User: How does this starting nanobody sit on its target, the ATP synthase epsilon chain from Commensalibacter?

Target: MSIQLEIVSPEKVVVSQQVDMAVLPGLEGDIAAMEGHVPMILLLRGGVIHLYVGDKITDSFFVESGFAEMKETGCTVLAKEVKKLDELSEEVATKLLADLEESFKEAAKGNDAERQRELIDEMQNAQVMLELATSVKK

Starting nanobody: EVQLVESGGGLVQPGGSLTLSCAASGSDISDDMLAWYRQAPGKKRELVAGINDLDLTVYADSVKGRFTISRDNAKNSVYLQMNSLRAEDTAVYYCAVLRRRGPGSLHWGQGTLVTVSS

Predicted complex (target, then binder):
Amino acid sequence: MSIQLEIVSPEKVVVSQQVDMAVLPGLEGDIAAMEGHVPMILLLRGGVIHLYVGDKITDSFFVESGFAEMKETGCTVLAKEVKKLDELSEEVATKLLADLEESFKEAAKGNDAERQRELIDEMQNAQVMLELATSVKK
Amino acid sequence: EVQLVESGGGLVQPGGSLTLSCAASGSDISDDMLAWYRQAPGKKRELVAGINDLDLTVYADSVKGRFTISRDNAKNSVYLQMNSLRAEDTAVYYCAVLRRRGPGSLHWGQGTLVTVSS
């Protein structure tokens, strides 16, 4: 039994396929979308969407933030940014973190609290990307 | 092909209210998921509110309690009521439709500018 999963970024549809289950990084905790789920709409935190065929993960996508609609036979994710797991790079994530840390130092010197908060969010997302890239390389 | 036209933007003082409208043409959007996004200068476009065909809604934390998304299928339109406006709400607001018939894709309007300033 399967559901139609679509993952959409502002620029394009990134994923459109049938899966048995998708696990989403809901703001209140991970949630599974599968056939028969009651209709709901929810906010997503930065994290990973895992796609299942049977009991095996067949694809994974990092999403920065967004929201999802779950229905009985379908799931649609609207995400700010979407990257396939195999597009993650330890080198790229490490460089991104270093650049963000430099920007945070500049914002701290200027006492720009709003900018500091934005950078903390970006740094958290980049740290998740680094952890995922390191984990996959095993 | 669906076409989206936003209206209702303008200059407003902090604490004021605006209602944004988005009229769709070329296709019926009754079955689609609808959203408002906004983009402040120098920032990435961010989600403000979403509504689906069952009228289930979601809001970004920054606007929860102040903004209300709604739809009127008879007018093929979606609205955003914005109350208690703040300077950080200044942005170009975009209406978006995720089409369900045919390839799933996100379609955008041209945007309407909201400026919140004393």

Model: Every structure and binding outcome here comes from computation rather than experiment. Numbering is sequential along each chain, not by an antibody scheme.

The binder covers a largely hydrophobic surface on the target's strands. Its Met33 and Ala35 (CDR1), Leu47 (framework) and Val58 (CDR2) surround target Phe67, while Leu98 and Leu106 (CDR3) meet target Val8 and Leu78. Binder Asn52 hydrogen-bonds to target Glu69, and binder Arg100 and Asp53 form salt bridges with target Glu69 and Lys71, respectively. This design is the parent until a variant outranks it.

User: Does Leu106Ile make the association less stable?

Model: Yes, predicted stability falls, so the parent stays. Leu106 rests against target Val8, Pro10 and Leu78, whereas the variant cannot be placed reliably. Isoleucine branches nearer the backbone, which may spoil the fit.

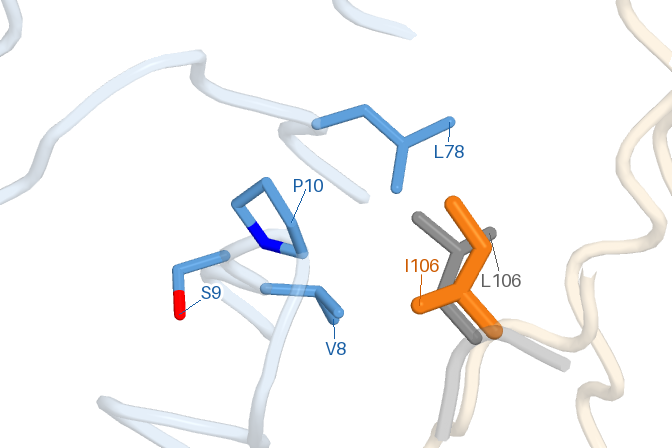
Leu106Ile, with the old side chain gray, the new one orange, and target Val8, Pro10 and Leu78 blue. Throughout, dashed lines are the polar contacts of just the one model drawn; the text counts only contacts that most of the models share.

User: Does Asn52Lys leave binding intact?

Model: No, it impairs predicted binding. Asn52 hydrogen-bonds to target Glu69, and the variant has no dependable pose. Lysine complements glutamate's charge but is perhaps too long here.

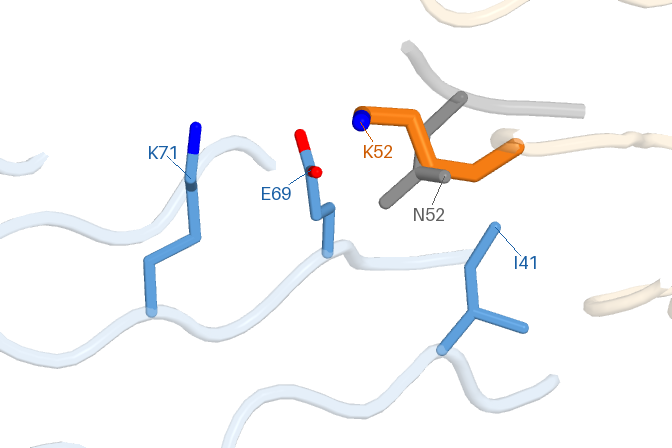
Asn52Lys beside target Ile41, Glu69 and Lys71.

User: Does Leu54Ala improve affinity?

Model: No, predicted affinity drops. Leu54 in CDR2 leans on Pro39 in a target loop. The variant's placement is uncertain, but alanine probably cannot reach that ring.

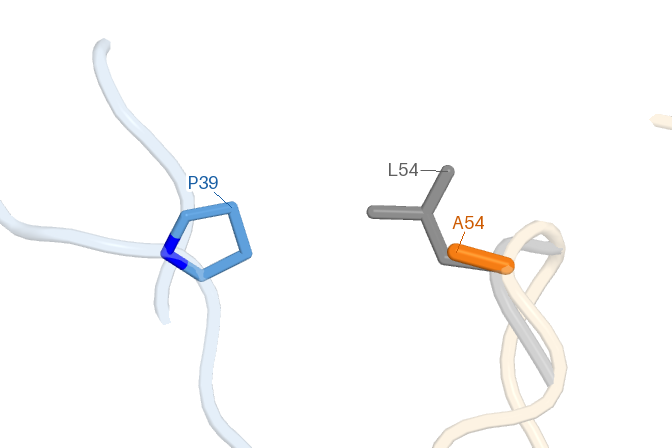
Leu54Ala laid onto the parent's pose near target Pro39.

User: Is complex formation favoured or disfavoured by Met33Leu?

Model: Favoured in the predictions, and this variant becomes the parent. Methionine touches target Phe67, Glu69 and Leu78; leucine keeps just the hydrophobic partners, Phe67 and Leu78. Binder Lys43 also gains contact with target Glu118. The less flexible leucine may fit this patch more neatly.

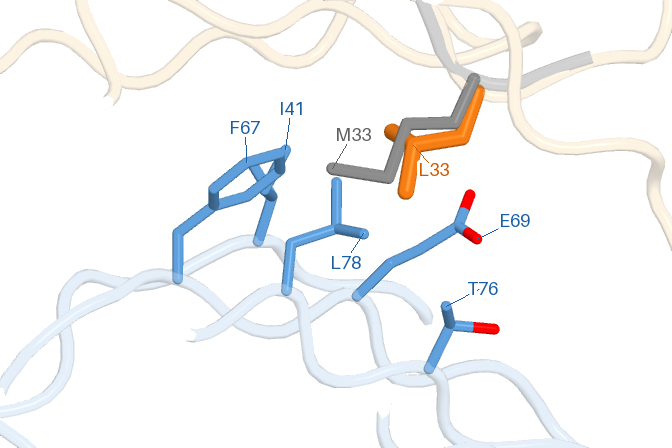
Met33Leu among target Phe67, Glu69 and Leu78.

User: Is Leu33Val a gain or a loss for binding?

Model: Seemingly a large loss in computed binding, so Leu33 stays. No convincing arrangement emerges for the variant. Valine is probably too short to reach target Phe67 and Leu78 as leucine does.

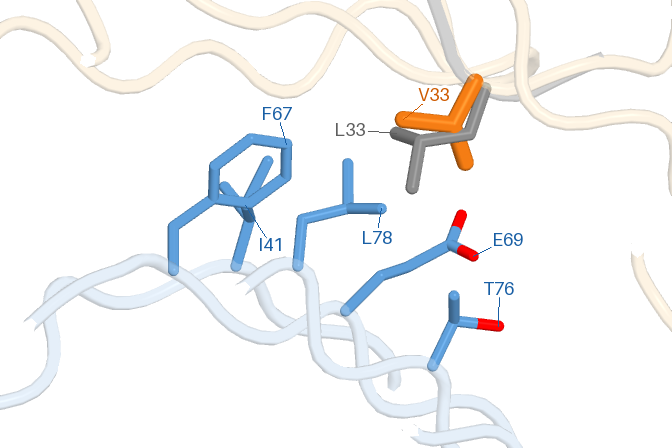
Leu33Val facing target Phe67 and Leu78.

User: Gly102Tyr: good idea or bad idea for binding?

Model: Neither, really. Predicted binding holds steady, and the parent keeps glycine. Gly102 in CDR3 only grazes target Glu6. Tyrosine lies against target Gln4 and Glu6, and the backbone of binder Gly104 gains a hydrogen bond to Glu6. The cost of shielding polar groups from water may offset these contacts.

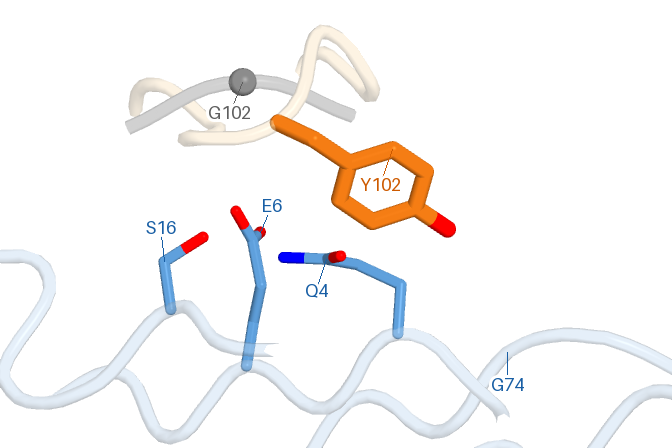
Gly102Tyr near target Gln4 and Glu6.

User: Does Asp53Glu make the association less stable?

Model: Yes, the modelled association is less stable. Either CDR2 residue pairs with target Lys71 while sitting near the like charge of target Glu69, so local contacts don't explain it. Elsewhere, binder Asn52 gains contact with target Ile41, but binder Lys43 loses a salt bridge to target Glu118 and binder Leu106 leaves target Pro10. The longer side chain may shift the binder.

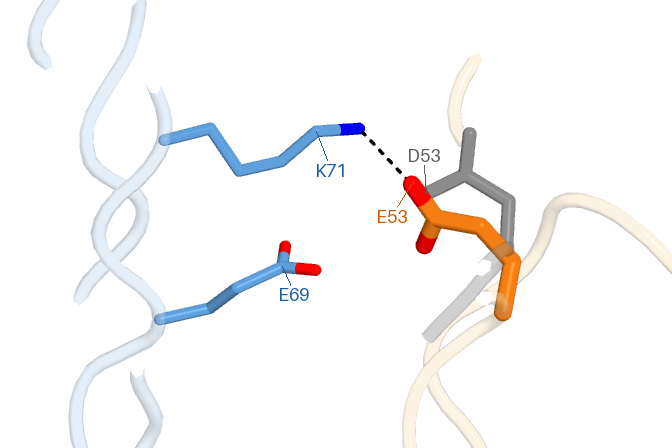
Asp53Glu beside target Glu69 and Lys71.

User: Does Leu56Val leave binding intact?

Model: No, it severely impairs predicted binding. Leu56 in CDR2 lies along target Pro39, Met40 and Ile41, where a loop enters a strand. The variant has no trustworthy pose; valine probably cannot span that stretch.

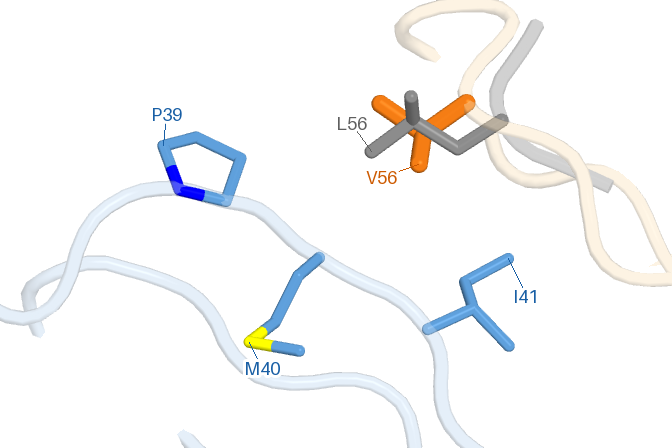
Leu56Val alongside target Pro39, Met40 and Ile41.

User: Does affinity improve with Val58Gly?

Model: No, computed affinity drops. Val58 nestles against target Ile41, Leu42, Leu43 and Phe67. How the variant sits is unclear, but removing the side chain presumably uncovers this hydrophobic patch and loosens the backbone.

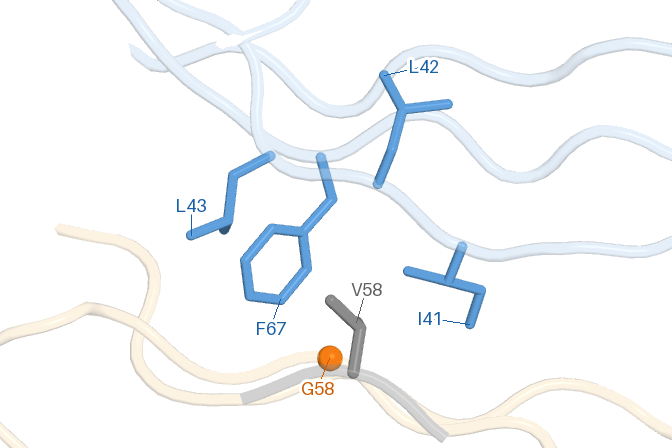
Val58Gly with target Ile41, Leu42, Leu43 and Phe67.

User: Is complex formation favoured or disfavoured by Leu56Trp?

Model: Strongly disfavoured, by prediction. No reliable arrangement replaces leucine's fit against target Pro39, Met40 and Ile41. With both smaller valine and bulkier tryptophan faring badly, the site appears selective for size and shape.

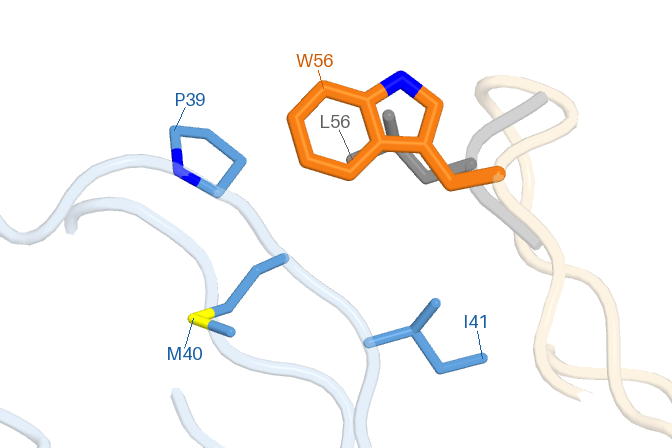
Leu56Trp beside target Pro39, Met40 and Ile41.

User: Is Pro103Leu a gain or a loss?

Model: A predicted loss. Pro103 in CDR3 has no consistent target contact and the variant's pose is unresolved, so contacts offer no explanation. Proline's rigid ring may help shape the loop.

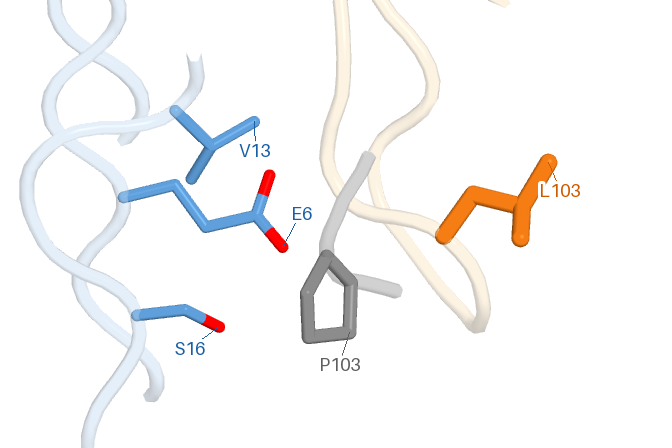
Pro103Leu laid onto the parent's pose near target Glu6, Val13 and Ser16.

User: Gly50Tyr: good idea or bad idea?

Model: Bad idea; modelled binding drops sharply. Gly50 in CDR2 just brushes target Phe67. The variant cannot be positioned with confidence, and a tyrosine ring probably overfills the space between them.

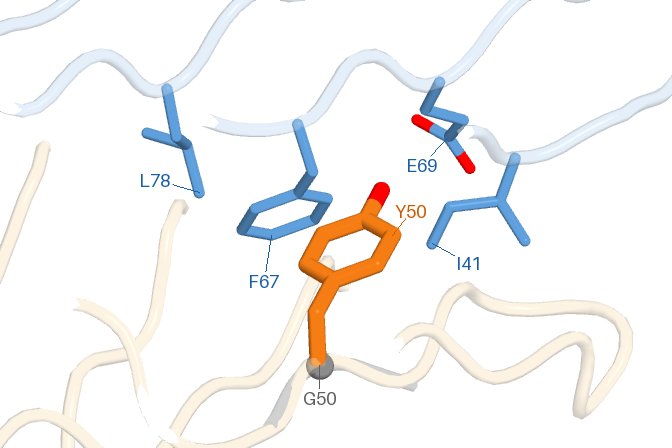
Gly50Tyr laid onto the parent's pose among target Ile41, Phe67, Glu69 and Leu78.

User: Does Gly50Ala make the association less stable?

Model: No, it is predicted to become more stable, and this variant is the new parent. Alanine presses against target Phe67, which glycine hardly reaches. Binder Leu106 picks up contact with target Leu78, while binder Lys44 loses a salt bridge to target Glu81. A methyl group seems to fill a gap too small for tyrosine.

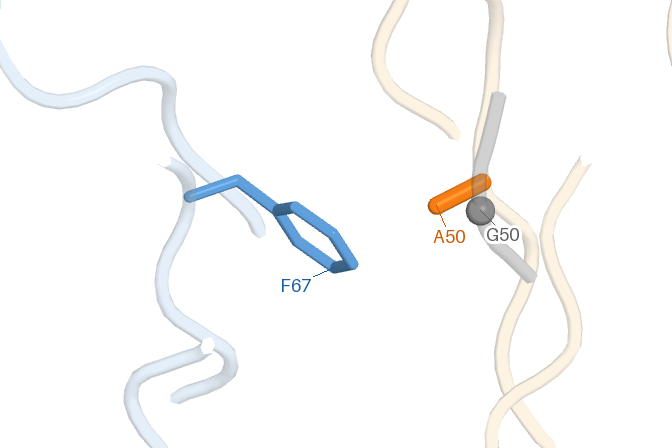
Gly50Ala facing target Phe67.

User: Does Leu98Ile leave binding intact?

Model: No, it impairs computed binding. In this parent, Leu98 contacts target Val8 and Thr76; isoleucine meets target Leu78 instead. Binder Val58 and Leu106 also lose their contacts with target Phe67 and Leu78, respectively. Moving the branch point seems to disturb packing more widely.

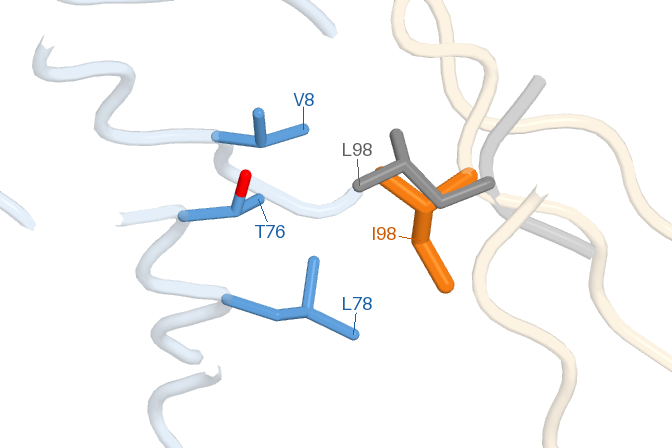
Leu98Ile among target Val8, Thr76 and Leu78.

User: Does Gly104Leu improve affinity?

Model: Yes, predicted affinity improves, and the substitution is carried forward. Gly104 in CDR3 scarcely reaches target Val13, whereas leucine lies across target Glu6, Val8 and Val13. Binder Leu106 also gains contact with Val8. Leucine probably extends the hydrophobic interface along these strands.

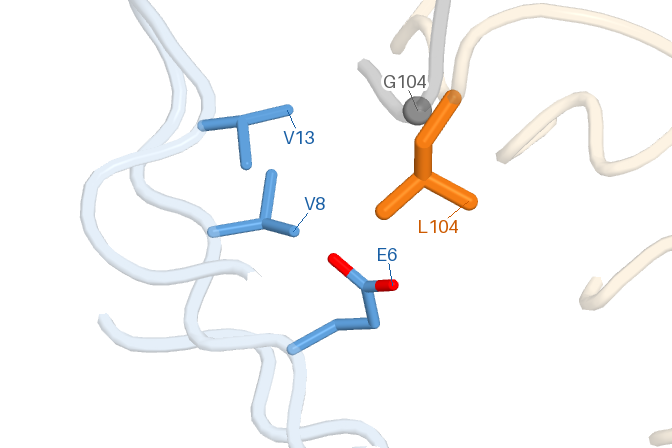
Gly104Leu with target Glu6, Val8 and Val13.

User: Is complex formation favoured or disfavoured by Leu54Val?

Model: Disfavoured in the predictions, so Leu54 stays. Leucine touches target Pro39, but valine makes no lasting target contact. Binder Lys44 gains a salt bridge to target Glu64, while binder Leu106 loses target Val8. Like alanine, valine appears too short here.

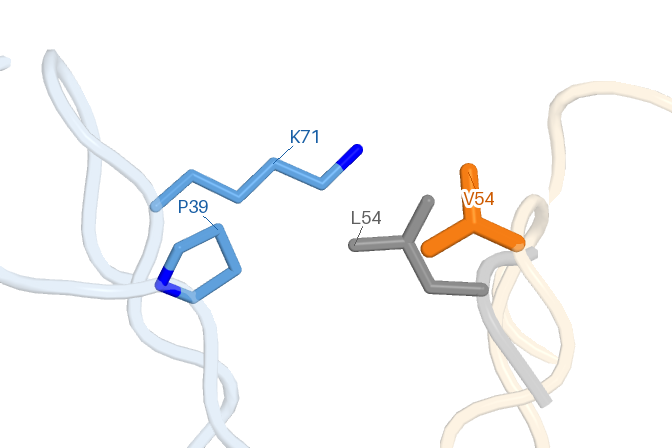
Leu54Val near target Pro39 and Lys71.

User: Which design ranks best overall, and what does this target want from a binder?

Model: The variant carrying Met33Leu, Gly50Ala and Gly104Leu ranks best. Its predicted binding is far better than the start's, with moderate confidence in the modelled interface.

Final nanobody: EVQLVESGGGLVQPGGSLTLSCAASGSDISDDLLAWYRQAPGKKRELVAAINDLDLTVYADSVKGRFTISRDNAKNSVYLQMNSLRAEDTAVYYCAVLRRRGPLSLHWGQGTLVTVSS

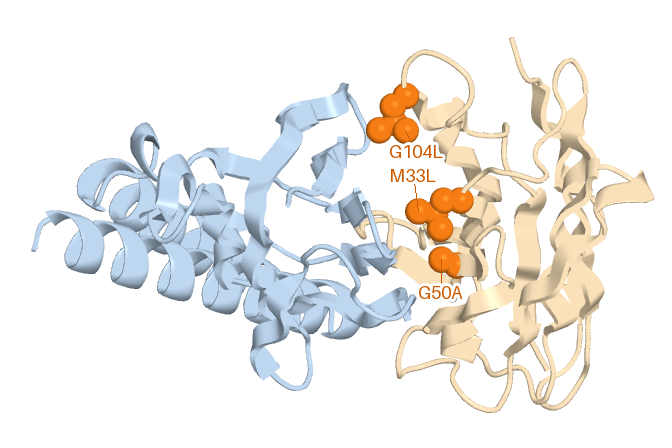
The whole final complex, with the target pale blue, the binder pale orange, and the side chains from Met33Leu, Gly50Ala and Gly104Leu as orange spheres.

The predictions favour closely fitted aliphatic side chains. Around target Phe67, that means binder Leu33, Leu47, Val58 and a small Ala50. At target Pro39, it means leucine's reach at binder positions 54 and 56. Around target Val8, it means leucines at binder positions 98, 104 and 106. For polar contacts, they favour keeping binder Asn52 against target Glu69 and binder Asp53 against target Lys71. Binder Arg100 also pairs with Glu69, though neither it nor Leu47 is varied.

They argue against replacing interface leucines with valine or isoleucine, placing large aromatics at binder positions 50 or 56, trimming 54 or 58, lengthening 52 or 53, and swapping Pro103 for leucine. Added contact alone, as with tyrosine at 102, need not improve predicted binding.